The target was the transcriptional regulator MraZ from Rhodobacterales.

Target sequence: MAVGFAGTYHQKVDGKGRVSVPLKMRRVIEAGDPDWDTEKGGTVHLVFGSHLKGYVQGYTVAQFARLEERILSLKESNPMRDRMQRMILGKSTPLDVDKSGRTILPKEIREKLGVDDAGMDLRYVGLGDRFEVWPAPDYVERVEVEDEAWLAEQGEGFNLLAALAED

Starting binder sequence: SFENYLANLSDEEVEKNAEQQKDVLSNQGLSKDEFKELVAEAKKLLKAGKIEEAKKKVNDLKQIYDLYKASQDEDLQ

Here is the predicted structure of the unmutated complex.
Amino acid sequence: MAVGFAGTYHQKVDGKGRVSVPLKMRRVIEAGDPDWDTEKGGTVHLVFGSHLKGYVQGYTVAQFARLEERILSLKESNPMRDRMQRMILGKSTPLDVDKSGRTILPKEIREKLGVDDAGMDLRYVGLGDRFEVWPAPDYVERVEVEDEAWLAEQGEGFNLLAALAED
Amino acid sequence: SFENYLANLSDEEVEKNAEQQKDVLSNQGLSKDEFKELVAEAKKLLKAGKIEEAKKKVNDLKQIYDLYKASQDEDLQ
């Protein structure tokens, strides 16, 4: 489990939900799956809870197990524990990924992304301990535009990496 | 087989394939040089009879070629 998801990729899903995971993300999924088989492939976990508005999150087997462990380690008195169990663990599905990265998005995921018979252009975004899958125009309109607006508010000479030193 | 196809690619054919597939490679975050290295590594293992050791590299290459073929089918529509 040495490598996390990184980079942004463009893929097309067809109307039947067929899509390939980007090659570099498939390598991460493969590395994060102790049961990956070089002939049969393996598994990625998708989360599609209501807290994710029109997009989904993906986790390797190892990453999802770690997330699950963190959620279940919350005290039962923590009001967020039940909510996270329902929205993250309850609204998740394992997805088969073949040896060459091919997948078929199930109904719940196609509905979440708005995929119909015409298919769709998708944006896959690596965020380290997870990736996200967005309709491509929605990613531009909601993420890239907001990031640019946020940067414009930060002032001249802003250094994003400086936050690592500040904790 | 795809393994036989890879093992028998000449350096000239690898260069031609890298150029033909450059848009697919770019979309996957790979350079032409990375593609050529991947082919060279796979060929070395396949020619040495190390089929199991080559499988991960072969699967990477199969994905690239499949994505390229799919892009050609879309263009023909």

All structures and binding effects described here came from computation rather than measurement.

## Design 1: Position 28

In the Gln28→Asn variant, predicted recognition of the target was better. Gln28, in the binder's second helix, had formed a hydrogen bond to the backbone of target Leu23. Asn kept that bond, nestled against Leu23, and added a hydrogen bond to target Gln11 and a backbone-to-backbone bond with target Lys24. Binder Glu34 also gained a salt bridge to that lysine. The shorter amide may have let the helix sit more snugly. This design became the running best.

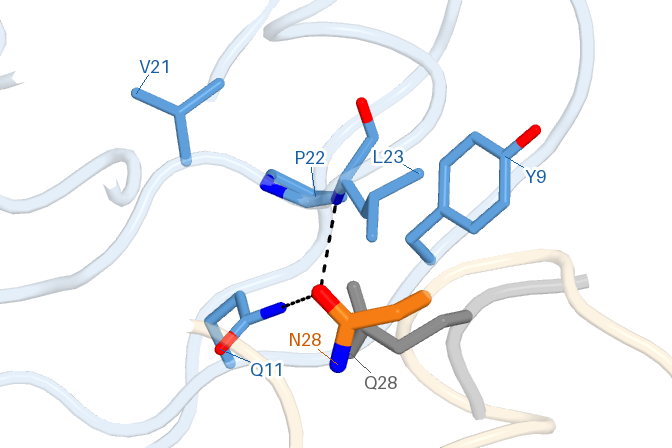
Gln28→Asn near target Gln11, Pro22 and Leu23, with the old side chain gray, the new one orange and target residues blue. Only one of the repeated predictions is pictured each time, with dashes for its possible hydrogen bonds; the discussion ignores those that don't recur across predictions.

## Design 2: Positions 26, 52 and 70

Ser26→Lys + Glu52→Lys + Ala70→Glu rendered the binder more potent in predicted binding. Position 26 still only grazed target Tyr9, and position 52 had no lasting contact. Glu70, in the fourth helix, formed a salt bridge with target Arg102 where alanine had made no stable contact. Binder Asn27 replaced Asn28 in bonding to target Gln11, binder Gln63 gained a hydrogen bond to target Ser20, and binder Glu74 lost its bridge to target Lys12. The new charge pair plausibly helped, but was not tested alone. All three mutations entered the running best.

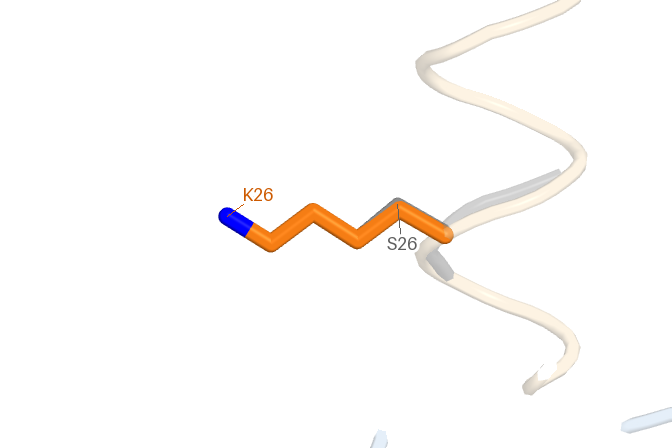
Ser26→Lys, with no target residue near enough to draw.

## Design 3: Position 51

With Ile51→Tyr, predicted binding stayed about where it was. Neither side chain engaged the target from this site in the fourth helix, and the mutation was not kept.

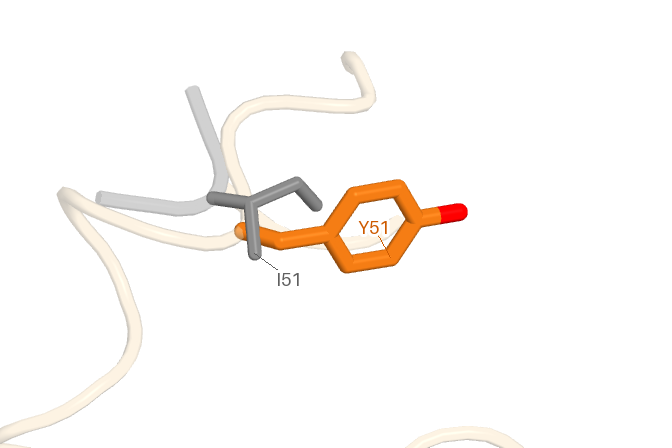
Ile51→Tyr, with no target residue in drawing range.

## Design 4: Positions 28, 60 and 63

In the Asn28→Gln + Asp60→Glu + Gln63→Val variant, computed recognition was far poorer. Gln63, in the fourth helix, had hydrogen-bonded to target Ser20 and Arg26 and to the backbone of target Val21 and Ser100. Valine, lacking a polar side chain, merely rested against Ser100. Glu60 kept the salt bridges to target Arg26 and Arg27 but brought its negative charge near target Glu30, while Gln28 preserved the contacts of Asn. The lost bonds and the repulsion were both plausible causes, and the running best was retained.

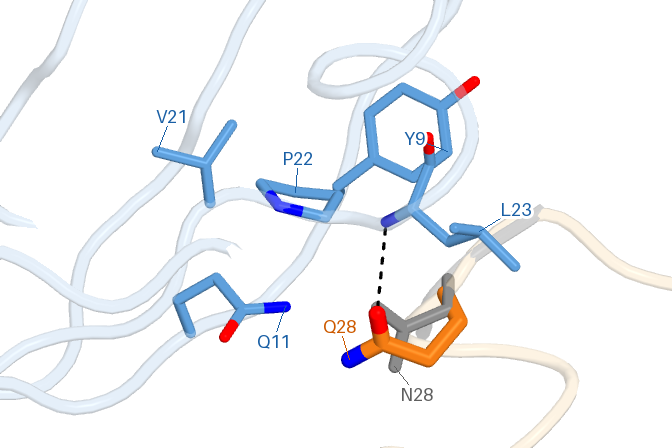
Asn28→Gln beside target Gln11, Pro22 and Leu23.

## Design 5: Position 28

Asn28→Val rendered the binder far less potent in modelled binding. Valine still lay against target Leu23 and kept the main-chain bond with target Lys24, but the hydrogen bond to the Leu23 backbone disappeared. Binder Gln63 also shifted, trading its bonds to target Ser20 and Arg26 for one to that backbone. This single mutation suggested that position 28 needed a hydrogen-bonding side chain as well as a close fit. Asn28 stayed.

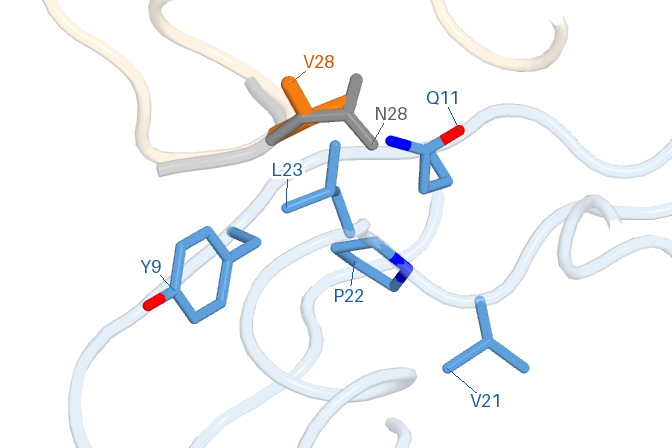
Asn28→Val beside target Gln11, Val21 and Leu23.

## Design 6: Positions 38, 56 and 67

With Leu38→Ile + Lys56→Ala + Leu67→Ile, predicted binding got worse. The isoleucines behaved like the leucines, with position 38 brushing target Arg27 and position 67 resting on target Ser20. Truncating Lys56, in the fourth helix, removed a salt bridge to target Glu30 and packing against target Thr38. Binder Asn28 regained its bond to target Gln11, while binder Gln63 lost its bond to target Ser20. The missing lysine was the likeliest cause, although it was not isolated. None of the mutations was kept.

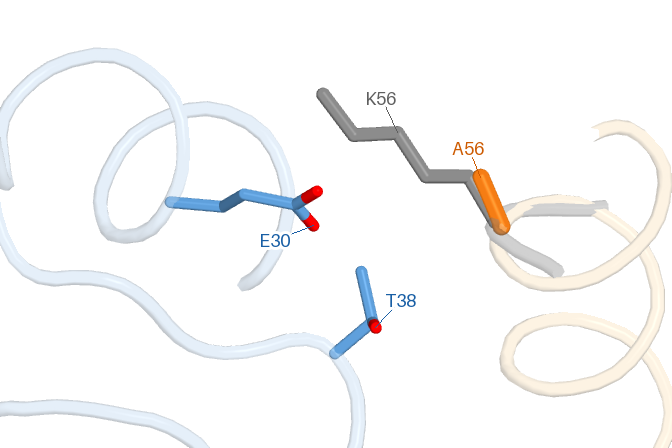
Lys56→Ala opposite target Glu30 and Thr38.

## Design 7: Position 71

In the Ser71→Glu variant, predicted recognition was essentially intact. This fourth-helix position made no lasting target contact with either side chain, although it adjoined binder Glu70. The running best was unchanged.

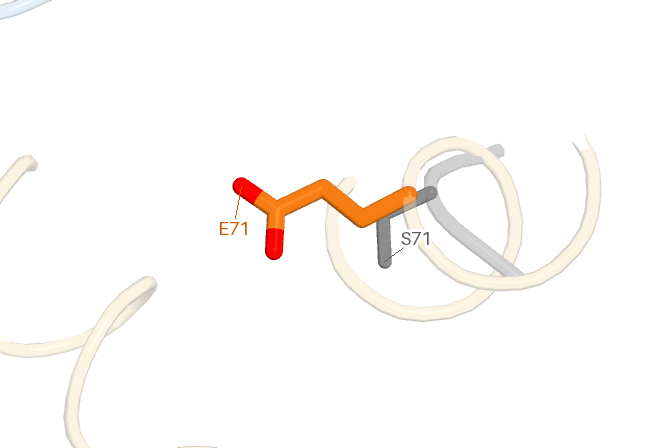
Ser71→Glu, with no target residue close enough to show.

## Design 8: Positions 28, 59 and 70

Asn28→Asp + Asn59→Ala + Glu70→Asp was predicted to render the binder far less potent. Asp28 bonded to target Gln11 and touched target Pro22 and Leu23, but lost the bonds to the backbone of target Leu23 and Lys24. A carboxylate, unlike an amide, cannot donate a hydrogen bond. Ala59 gave up a bond to the backbone of target Thr38, and the shorter Asp70 no longer reached target Arg102. Binder Gln63 also lost its bonds to target Ser20 and Arg26. Any of these losses could have mattered, and the design was set aside.

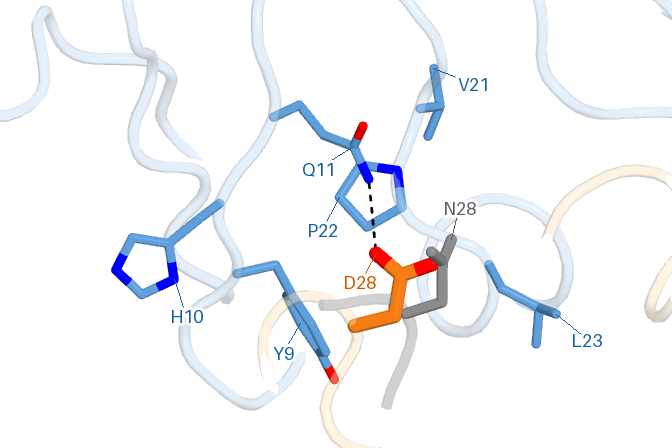
Asn28→Asp near target His10, Gln11, Pro22 and Leu23.

## Design 9: Position 53

With Glu53→Ala, computed binding remained about the same. Neither residue made a stable target contact from this part of the fourth helix, so the charge appeared dispensable for binding. The running best kept Glu53.

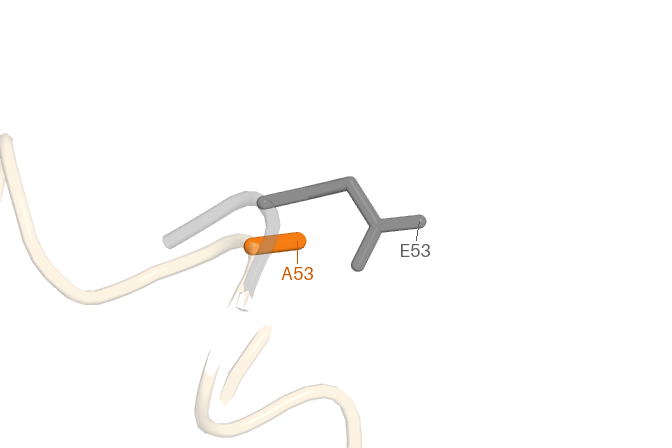
Glu53→Ala, with no target residue near enough to appear.

## Design 10: Positions 30, 55 and 70

In the Leu30→Ser + Lys55→Ala + Glu70→Phe variant, modelled recognition was far poorer. Loop residue Leu30 had made a hydrophobic contact with target Leu23, whereas serine only skimmed target Lys24. The neighboring binder residues 27 to 29 also lost their backbone hydrogen bonds to the target. Ala55 surrendered a salt bridge to target Glu39 and contact with target Thr38. Phe70 leaned on target Lys12 instead of pairing with target Arg102. A restored bridge from binder Glu74 to Lys12 evidently did not compensate, and the running best stood.

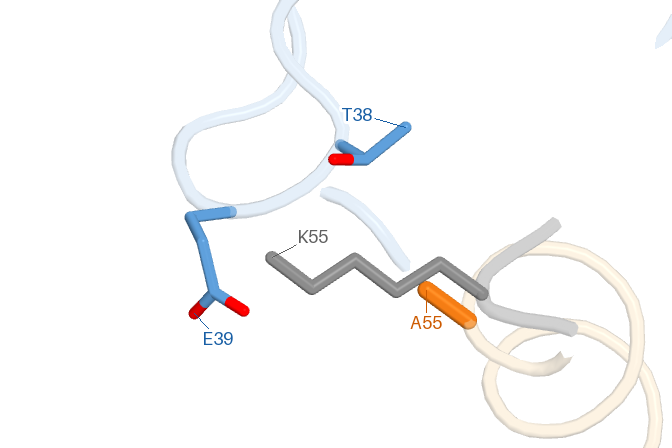
Lys55→Ala opposite target Thr38 and Glu39.

## Design 11: Position 63

Gln63→Glu rendered the binder less potent in predicted binding. Glutamate kept the bond to target Ser20 and gained a salt bridge to target Arg102, but lost the bonds to target Arg26 and the backbone of target Val21 and Ser100. Binder Ile64 came away from target Leu23, and binder Asp60 approached the like-charged target Glu30. An amide, able both to donate and to accept hydrogen bonds, apparently suited this site better than an acid of similar size. Gln63 was retained.

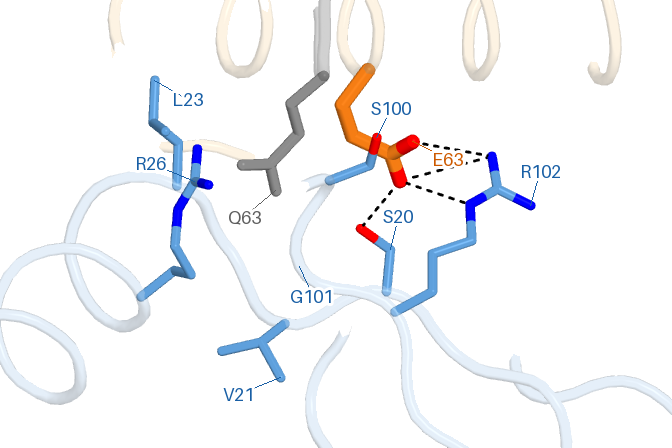
Gln63→Glu among target Ser20, Val21, Arg26, Ser100 and Arg102.

## Design 12: Positions 28, 56 and 60

With Asn28→Val + Lys56→Arg + Asp60→Gln, predicted binding got much worse. The binder could not be placed reliably, so no new contacts could explain the result. Val28 had already been damaging alone, and neutral Gln60 could not have reproduced the salt bridges to target Arg26 and Arg27. The effect of Arg56 remained unknown, and the design was dropped.

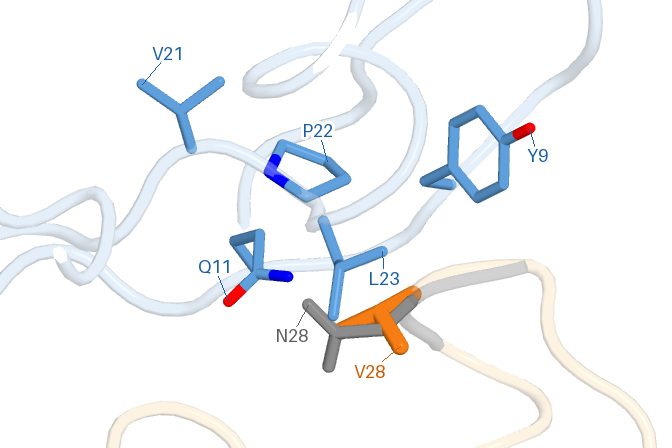
Asn28→Val, laid onto the earlier design's pose, near target Gln11, Pro22 and Leu23.

## Design 13: Positions 27, 28 and 34

In the Asn27→Asp + Asn28→Ala + Glu34→Gln variant, computed recognition was far poorer, and the arrangement of the complex was uncertain. In the running best, these residues had engaged target Gln11, Leu23 and Lys24. Removing the amide at position 28 and the charge that paired with Lys24 from the third helix may have loosened this patch. Nothing was carried forward.

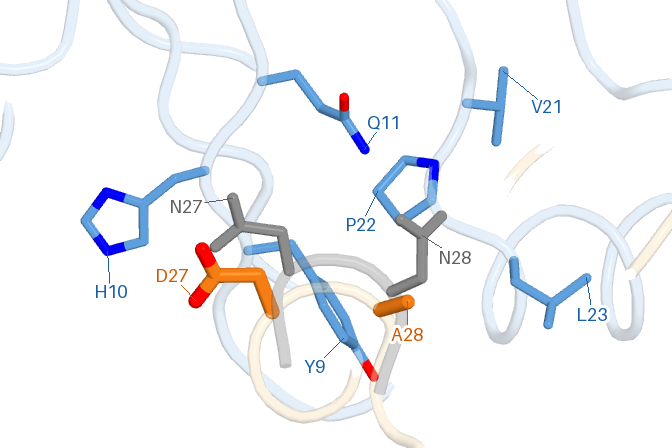
Asn27→Asp + Asn28→Ala near target Tyr9, His10, Gln11 and Leu23.

## Design 14: Position 22

Lys22→Ala left the binder's predicted potency about the same. This second-helix position had no persistent target contact before or after the mutation, and the running best was not replaced.

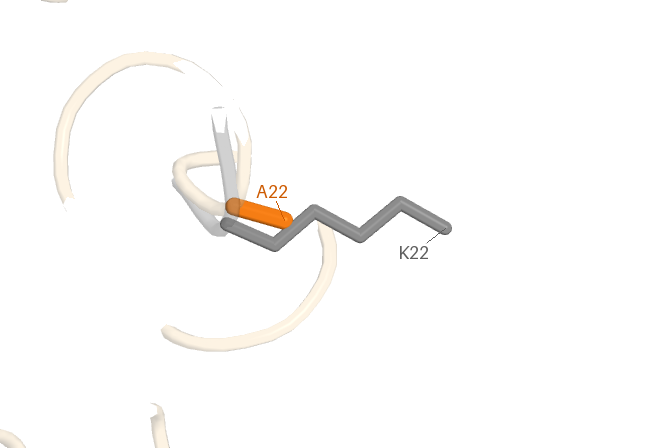
Lys22→Ala, with no target residue close enough to draw.

## Design 15: Positions 26, 60 and 66

With Lys26→Arg + Asp60→Asn + Asp66→Ala, predicted binding got far worse, and no trustworthy placement of the binder emerged. Lys26 had only grazed target Tyr9, but Asp60 had paired with target Arg26 and Arg27, and Asp66 with target Arg102. Neutralizing both acids was the probable cause, though their shares could not be separated. The running best stood.

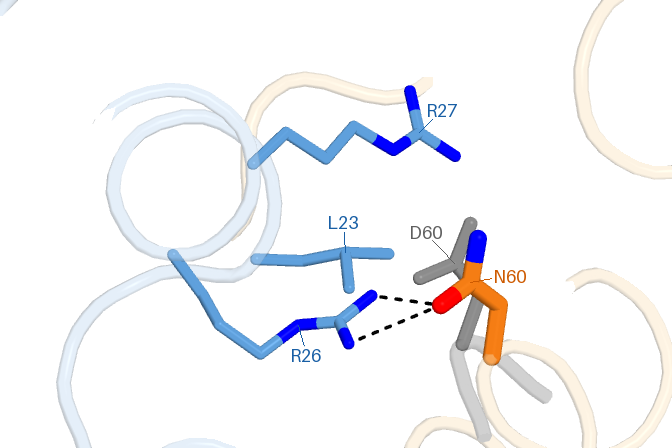
Asp60→Asn beside target Leu23, Arg26 and Arg27.

## The final binder

Design 2 was the best overall. It carried Ser26→Lys + Gln28→Asn + Glu52→Lys + Ala70→Glu and was predicted to bind better than the starting sequence, with a confidently modelled interface.

Final binder sequence: SFENYLANLSDEEVEKNAEQQKDVLKNNGLSKDEFKELVAEAKKLLKAGKIKEAKKKVNDLKQIYDLYKESQDEDLQ

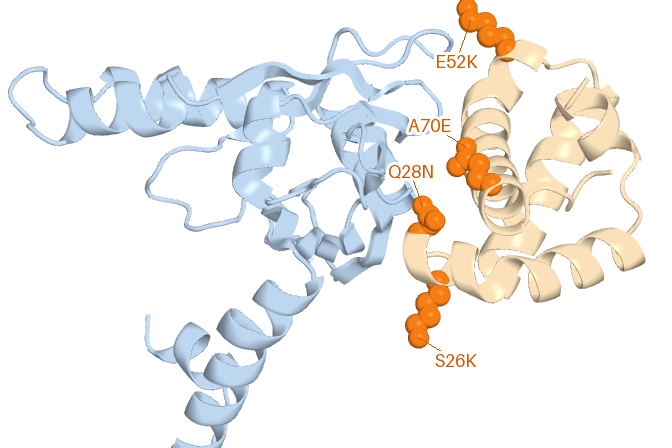
The final complex, with the target pale blue, the binder pale orange and side chains that differ from the start as orange spheres.

The predictions favored amides where the binder met the target's backbone. Single mutations gave the clearest evidence: Asn outperformed Gln and Val at binder position 28, beside target Leu23 and Lys24, and Gln outperformed Glu at position 63, between target Val21 and Ser100.

Combined mutations gave less direct support for complementary charges. The favored binder presented Asp60 to target Arg26 and Arg27, Asp66 and Glu70 to target Arg102, and Glu34 to target Lys24, while its Lys55 and Lys56 met target Glu39 and Glu30, respectively. It also held hydrophobic Leu30 and Ile64 against target Leu23, and bonded through Asn59 to the backbone of target Thr38.

The predictions disfavored replacing the amides at positions 28 and 63, and combinations that neutralized paired charges or changed the length of the acids at 60 and 70. Mutations at the noncontacting binder positions 22, 51, 53 and 71 made little predicted difference.